Student: The target is an SH3 domain-containing protein from Streptomyces.

Target sequence: MTKRSRPAAAAGLALGAALSLLGTAGTAEAAPAGTNGHATTVQAHSNLRDAPRTNSRIWGTTTKVTEAGVECYTRGQRVTAGGYTTDVWYLGTVIDYDIGHIYNNVWMWGGNVNVGADPAPGIPAC

Starting binder: QRKTFTIKEFIEFLFKEMKEFMEENGLKYNDAELYKYAKSMFKSLAEFFPAFKELLKQMQEQLNQ

In silico complex, binder last:
Amino acid sequence: MTKRSRPAAAAGLALGAALSLLGTAGTAEAAPAGTNGHATTVQAHSNLRDAPRTNSRIWGTTTKVTEAGVECYTRGQRVTAGGYTTDVWYLGTVIDYDIGHIYNNVWMWGGNVNVGADPAPGIPAC
Amino acid sequence: QRKTFTIKEFIEFLFKEMKEFMEENGLKYNDAELYKYAKSMFKSLAEFFPAFKELLKQMQEQLNQ
Repeated sequence: MTKRSRPAAAAGLALGAALSLLGTAGTAEAAPAGTNGHATTVQAHSNLRDAPRTNSRIWGTTTKVTEAGVECYTRGQRVTAGGYTTDVWYLGTVIDYDIGHIYNNVWMWGGNVNVGADPAPGIPAC
Repeated sequence: QRKTFTIKEFIEFLFKEMKEFMEENGLKYNDAELYKYAKSMFKSLAEFFPAFKELLKQMQEQLNQ
């Protein structure tokens, strides 16, 4: 889009990163502290889907417990697996370091997402 | 909208954004050191989901241009 300037939020984040480079050679190694309210993991062998239902395209399948960030939830297809039933599905992003892939805006069945409850407190509905 | 990205693509996006910022502000930088910093920034961003998600959105918008 040649008509739009880069959004201010992206410029602000790039600015913060660049300033950290100038001033923080010894201080920037630590991740932000402890509680990313939506950071979690997804179980091994979980399908990363295009929609909150089992008859949707699979973009990838995890092979081990994998880092995920959850944005929001919806109630979709009710699924039973491993003695657990829920109709809650989470939209999020999955980082697979083993294959070097990031899966953006994928749906994960709630039974596979390690957020404690379905729906998890503190995660908004989409 | 694109669903998958490589980690390398994302780090290269961070590197380009940082480089652009340095140039816009007349700041000197070494490419190899800036790239190493972009890799370090990715690790930090991956643990702070809101900032990570926003940068993925910006990367996707750039790729769609």

All structures and binding effects discussed here are computed, not measured.

The first candidate is Q60H, where binder Gln60 only grazes target Asn104. What happens?

Tutor: The mutation is predicted to impair binding, so the starting binder remains the parent sequence. His60 makes no lasting contact with the target, though losing so faint a touch hardly explains the result.

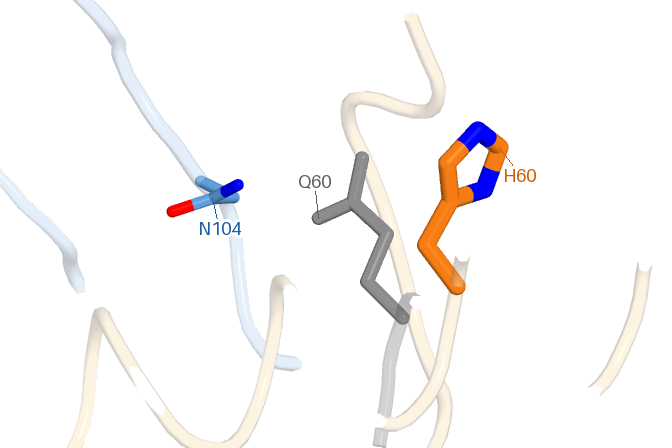
Q60H is shown with the old side chain in gray, the new one in orange and target Asn104 in blue. The close-ups each come from a single predicted structure, whose polar contacts are dashed; the text counts only contacts that most of the models share.

Student: What about K3E? Binder Lys3 forms a salt bridge with target Asp50, rests on Trp59 and hydrogen-bonds to the backbones of Asn104 and Asn105.

Tutor: Predicted binding is essentially unchanged, and the parent sequence stays. Glu3 gives up Asp50 and Trp59 but keeps the backbone bond to Asn104 and makes other hydrogen bonds to Asn104 and Asn105. These may compensate, or the salt bridge may matter little.

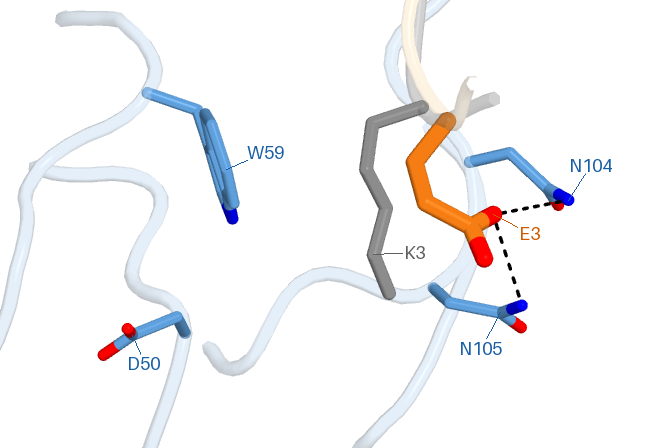
K3E is shown with target Asp50, Trp59, Asn104 and Asn105.

Student: Next are F5H and A51V. Phe5, in the binder's strand, pairs its backbone with target Ile102 and lies against Asn104, while binder Ala51 has no stable partner.

Tutor: The predicted effect is negative, so neither is kept. His5 retains the backbone bond but loses the Asn104 packing, and Val51 just brushes target Ala9. The smaller, more polar ring may cover this surface less well, but either mutation could be responsible.

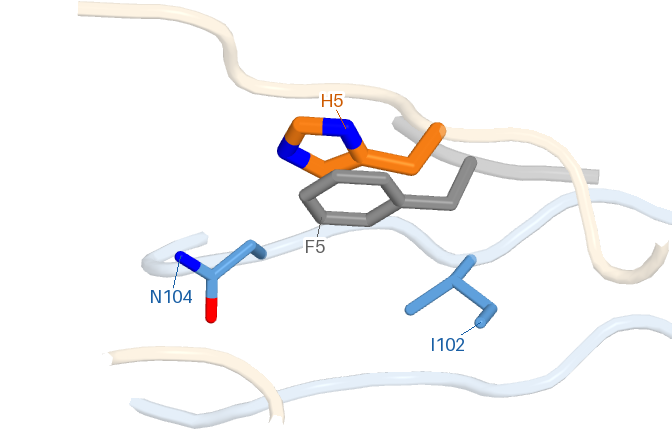
F5H is shown beside target Ile102 and Asn104.

Student: Y29F and F48N both lie in binder loops. Tyr29 has no regular target contact, and Phe48 skims target Asn36. How do they fare?

Tutor: Together they are predicted to improve binding, and both enter the parent sequence. Phe29 lightly touches target Leu21, while Asn48 has no lasting partner. In the binder's first helix, Glu17 gains a salt bridge to target Arg4, and Met18 and Phe21 gain packing against target Leu13 and Ala14, respectively. That helix may sit better, though neither mutation can be credited alone.

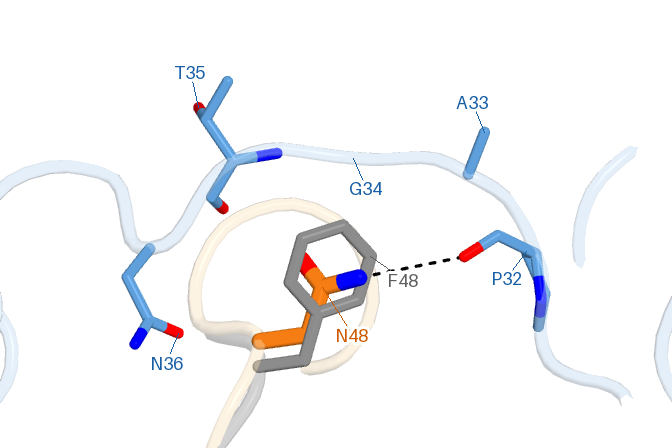
F48N is shown near the target stretch from Pro32 to Asn36.

Student: And F5M with L55F? Binder Phe5 meets target Ile102 and Asn104, while Leu55, in the binder's third helix, sits against target Ala9, Ala10 and Leu13.

Tutor: This candidate is predicted to diminish binding and is dropped. Met5 keeps the backbone bond and leans on Ile102 instead of Asn104, while Phe55 meets target Ala14. The binder shifts, and its Met18 loses target Leu13 and Ala17. Perhaps the larger ring fits poorly where leucine sat.

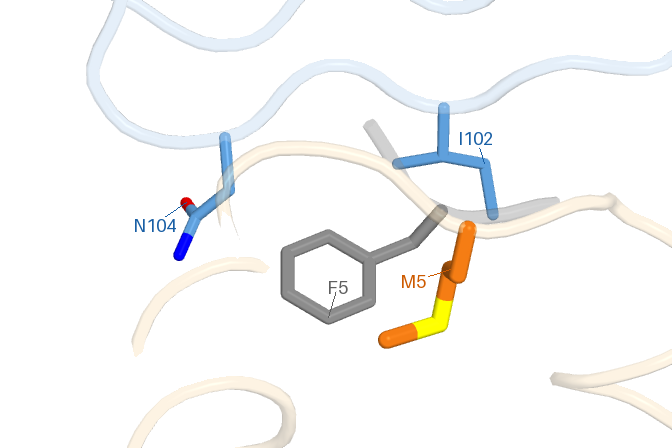
F5M is shown with target Ile102 and Asn104.

Student: What does L45V do? Leu45, in the binder's second helix, has no consistent target contact.

Tutor: It is predicted to boost binding and joins the parent sequence. Val45 only grazes target Leu13, but binder Leu14 and Met18 gain target Ala10, and binder Glu17 gains Pro7. Some packing is lost, including binder Phe5 against target Asn104. The shorter side chain may let the binder settle closer to the start of the target helix.

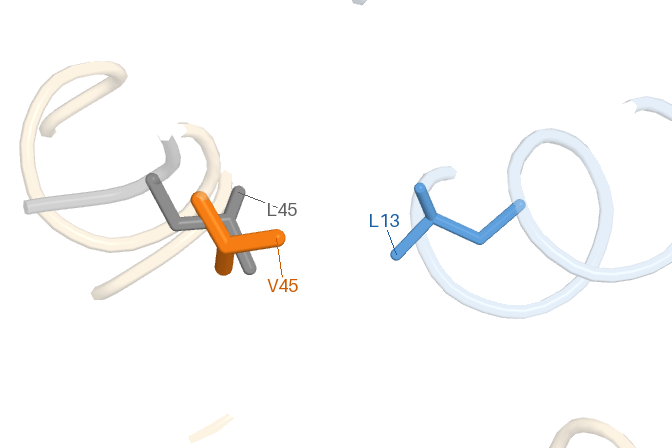
L45V is shown beside target Leu13.

Student: Then come M18V and K28D. Binder Met18 nestles among target Ala10, Leu13 and Ala14, and the binder's loop residue Lys28 has no steady partner.

Tutor: The pair is predicted to impair binding and is not retained. Val18 keeps only Ala14, Asp28 remains unengaged, and binder Leu14 loses target Ala10 and Leu13. Valine probably lacks methionine's reach, although the charge reversal could contribute.

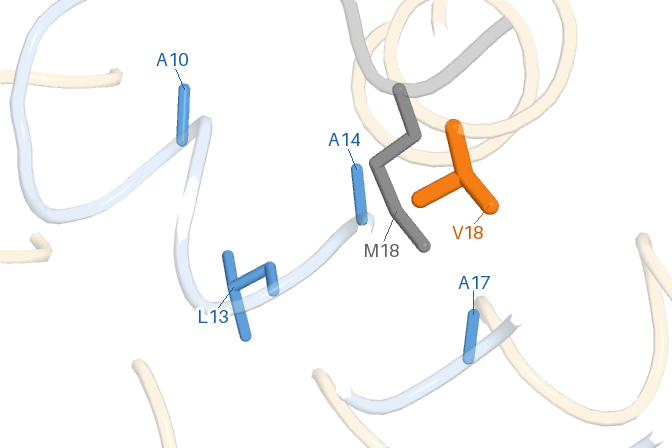
M18V is shown with target Ala10, Leu13, Ala14 and Ala17.

Student: How about K43P? Lys43, in the binder's second helix, makes glancing contact with target Tyr97.

Tutor: The predicted effect is strongly negative, so Lys43 stays. Pro43 holds no target contact, and the binder moves, losing its Lys3 salt bridge and Leu14 packing. Proline cannot donate a backbone hydrogen bond, so it likely distorts the helix.

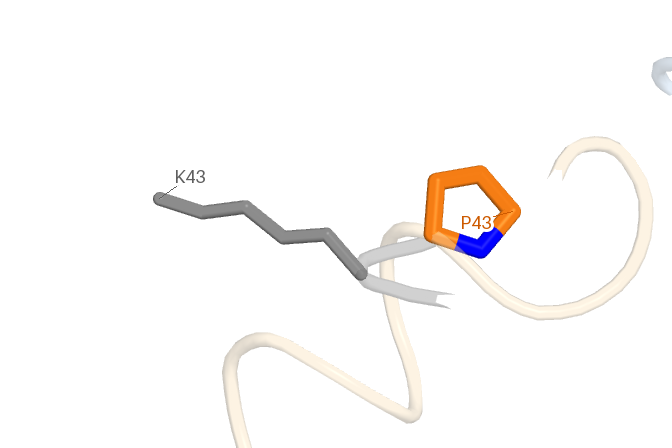
K43P is shown with the old binder laid onto the new pose and no target residue close enough to draw.

Student: What of K3Y with E20P? Binder Lys3 still contacts target Asp50, Trp59, Asn104 and Asn105, and binder Glu20 forms salt bridges with target Arg4 and Arg6.

Tutor: They are predicted to diminish binding, and both are discarded. Tyr3 lies against Trp59 and Asn105 and keeps the Asn104 backbone bond, but both positions lose their salt bridges and the binder shifts. Since K3E tolerates losing Asp50, proline in the first helix is the likelier cause.

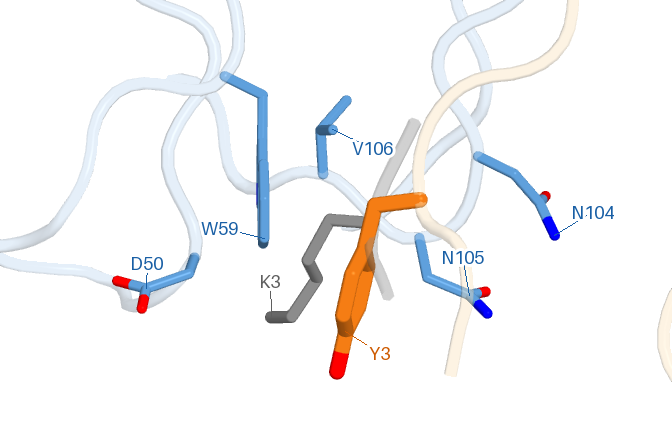
K3Y is shown with target Asp50, Trp59, Asn104, Asn105 and Val106.

Student: Another candidate pairs F5M with E33L. Binder Phe5 now has just its backbone bond to target Ile102, and Glu33, in the binder's second helix, rests on target Leu21.

Tutor: Here the predicted effect is negative, leaving the parent sequence as it is. Met5 keeps that bond and adds packing against Ile102, while Leu33 loses Leu21. Every candidate replacing Phe5 fares worse, which suggests its ring is useful, but none changes it alone.

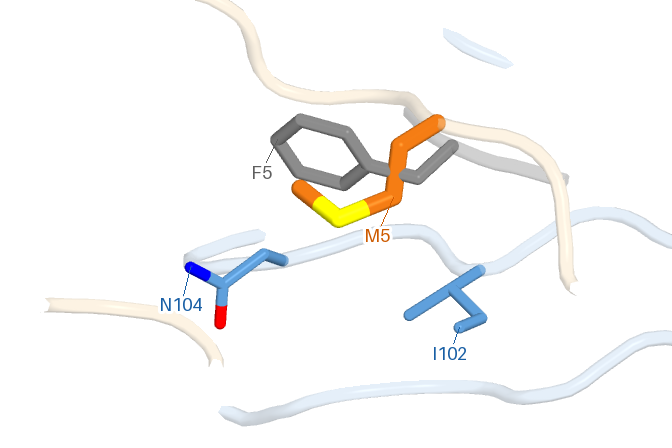
F5M appears alongside target Ile102 and Asn104.

Student: F10H and E24W are both in the binder's first helix. Phe10 presses against target Ile102, and Glu24 forms a salt bridge with target Arg6. What follows?

Tutor: They are predicted to impair binding severely and are not kept. No reliable bound arrangement emerges, so new contacts cannot be described. Plausibly histidine weakens a hydrophobic cluster while tryptophan removes a charge pair.

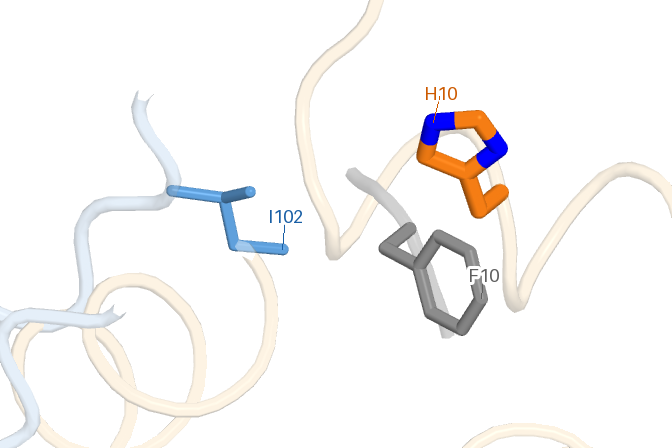
F10H is shown by target Ile102, with the variant laid onto the earlier design's pose.

Student: And F42Q with A46R, in the binder's second helix? Phe42 lies against target Tyr97 and Ile102, while Ala46 brushes target Ile95 and Tyr97.

Tutor: This pair is predicted to diminish binding greatly and is set aside. Arg46 packs against Tyr97 and hydrogen-bonds to it, but Gln42 loses its hold, and binder Leu14 loses target Ala10 and Leu13. A new hydrogen bond may not repay the lost hydrophobic packing, or arginine's bulk may itself interfere.

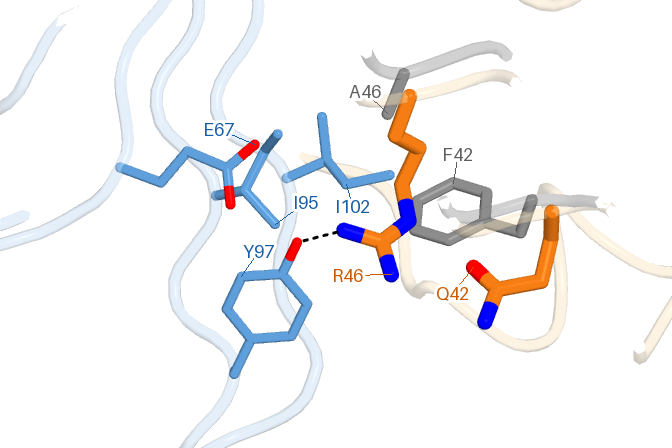
A46R and F42Q are shown with target Glu67, Ile95, Tyr97 and Ile102.

Student: What about K3A and L55Q? Binder Lys3 has its usual partners, including target Asp50 and Trp59, and binder Leu55 now rests on target Pro7 and Ala9.

Tutor: The predicted effect is strongly negative, so neither carries forward. Ala3 keeps Trp59 and the backbone bond to target Asn104, while Gln55 merely skims target Pro7, Ala9 and Ala10. Given the neutral K3E result, a polar glutamine on this nonpolar patch is the stronger suspect.

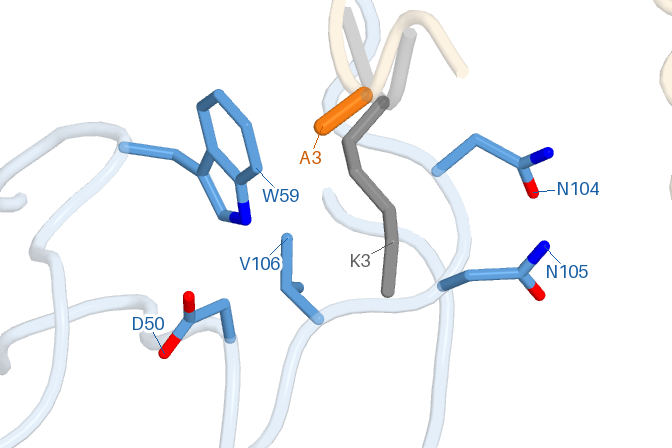
K3A is shown with target Asp50, Trp59, Asn104, Asn105 and Val106.

Student: Now K3Y comes with E17R. Binder Lys3 has those same contacts. Binder Glu17 forms salt bridges with target Arg4 and Arg6, makes a backbone hydrogen bond with Arg6 and touches Pro7.

Tutor: The combination is predicted to impair binding and is dropped. Tyr3 again meets target Trp59, Asn104 and Asn105, while Arg17 only grazes target Leu21 as the binder repositions. Repulsion from the target's arginines is a reasonable explanation, though Tyr3 may share the blame.

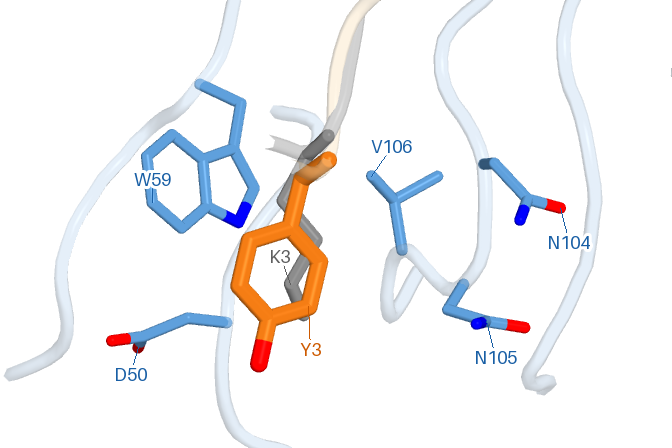
K3Y appears among target Asp50, Trp59, Asn104, Asn105 and Val106.

Student: How do T4I and E54N fare? Thr4, in the binder's strand, hydrogen-bonds to the backbone of target Ile102 and touches Tyr103. Glu54, in the binder's third helix, has no lasting contact.

Tutor: The predicted effect is positive, and both join the parent sequence. Ile4 loses the hydrogen bond but lies against target His101 and Tyr103, and Asn54 brushes target Pro7. Binder Phe5 regains target Asn104, and binder Lys43 gains a salt bridge to target Glu67. Isoleucine suits strands and may cover those rings better, though its share cannot be isolated.

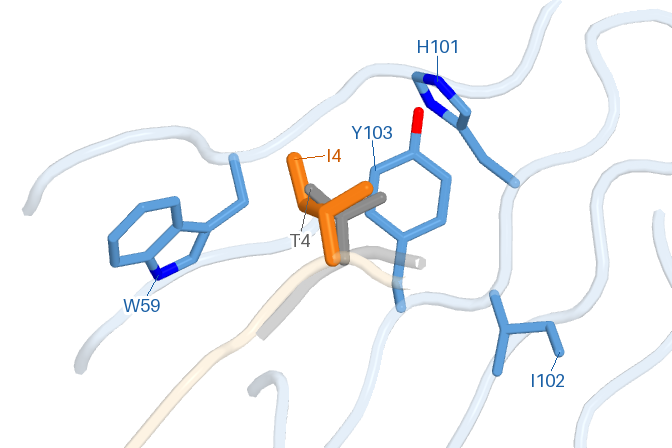
T4I is shown with target Trp59, His101, Ile102 and Tyr103.

Student: Next are F29K and F49E. Binder Phe29 grazes target Leu21, and Phe49, in the binder's third helix, covers target Gly37, Gly69, Glu71 and Thr93.

Tutor: They are predicted to diminish binding, so both phenylalanines stay. Lys29 has no stable partner, while Glu49 keeps Gly69 and hydrogen-bonds to Thr93. Glutamate probably covers this surface less well than a flat ring, and Glu71 may repel it.

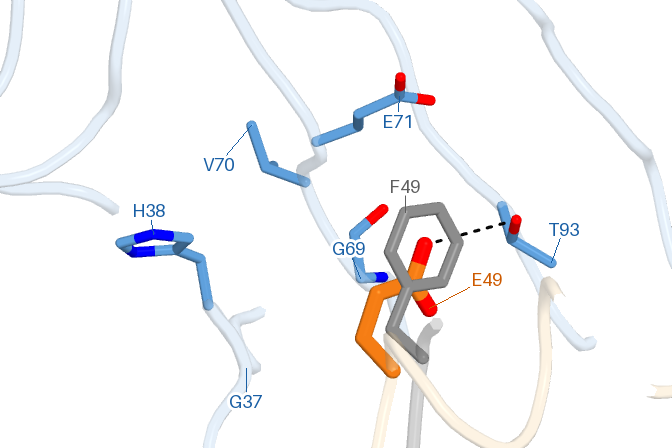
F49E is shown with target Gly37, His38, Gly69, Val70, Glu71 and Thr93.

Student: What does K57R do? Lys57, in the binder's third helix, has no persistent target contact.

Tutor: It is predicted to leave binding about the same and is not adopted. Arg57 finds no partner either, as seems natural for a like-charged swap outside the contact surface. Binder Lys43 loses its bridge to target Glu67, hinting that this pairing is dispensable.

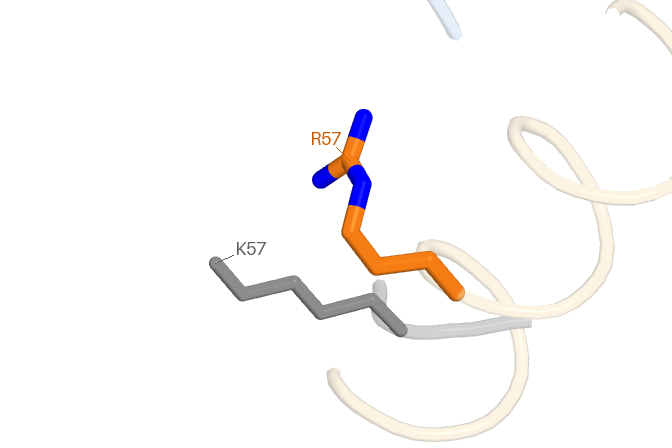
K57R is shown with no target residue near enough to draw.

Student: And F21L with L34W? Phe21, in the binder's first helix, sits against target Arg6, Ala11, Ala14 and Leu15. Leu34, in its second, lightly touches target Ala17 and Leu21.

Tutor: This candidate is predicted to impair binding sharply and is discarded. Neither new residue holds a target contact, the binder shifts, and its Glu17 and Glu20 lose their bridges to target Arg6. The Phe21 ring may anchor this end, although the bulky tryptophan could also displace it.

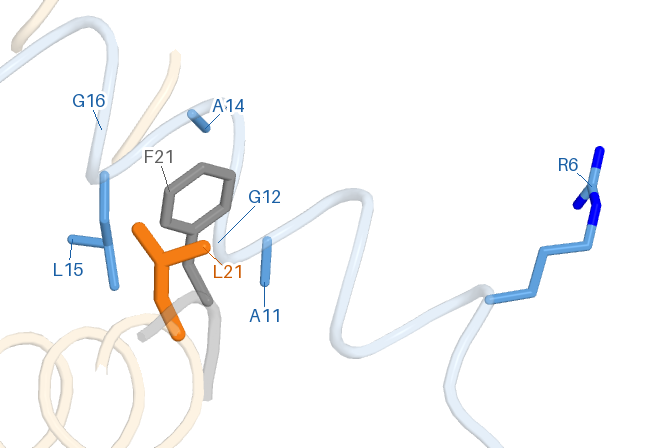
F21L is shown with target Arg6, Ala11, Gly12, Ala14, Leu15 and Gly16.

Student: Which design is best overall?

Tutor: The one carrying T4I, Y29F, L45V, F48N and E54N. Together these are predicted to improve binding greatly over the start, and the interface is modelled with confidence.

Final binder: QRKIFTIKEFIEFLFKEMKEFMEENGLKFNDAELYKYAKSMFKSVAENFPAFKNLLKQMQEQLNQ

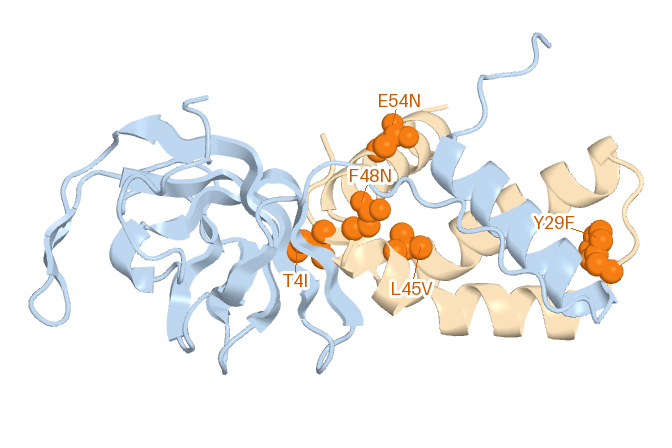
The whole final complex is shown with the target pale blue, the binder pale orange and side chains that differ from the start as orange spheres.

Student: So what does this target want from a binder?

Tutor: The predictions favor a short strand and its flanks pairing with the target backbone, with binder positions 3, 5 and 7 bonding to target Asn104, Ile102 and Gly100. Around target Ile102, they favor hydrophobic side chains: binder Ile7, Phe10, Phe42, Phe52 and Leu56, with Ile4 and Phe5 alongside. Nearby, binder Phe49 lays a ring over target Gly69, and binder Lys53 pairs with target Glu71.

Along the target helix, they favor nonpolar side chains with enough reach, as in binder Met18, Phe21 and Leu55, but the smaller valine at position 45. Acidic binder residues at 17, 20 and 24 complement target Arg6.

They disfavor proline within the first two helices, polar replacements at hydrophobic contacts and positive charge facing the target's arginines. Much of this rests on paired mutations, so these broad patterns are firmer than the predicted role of any one residue.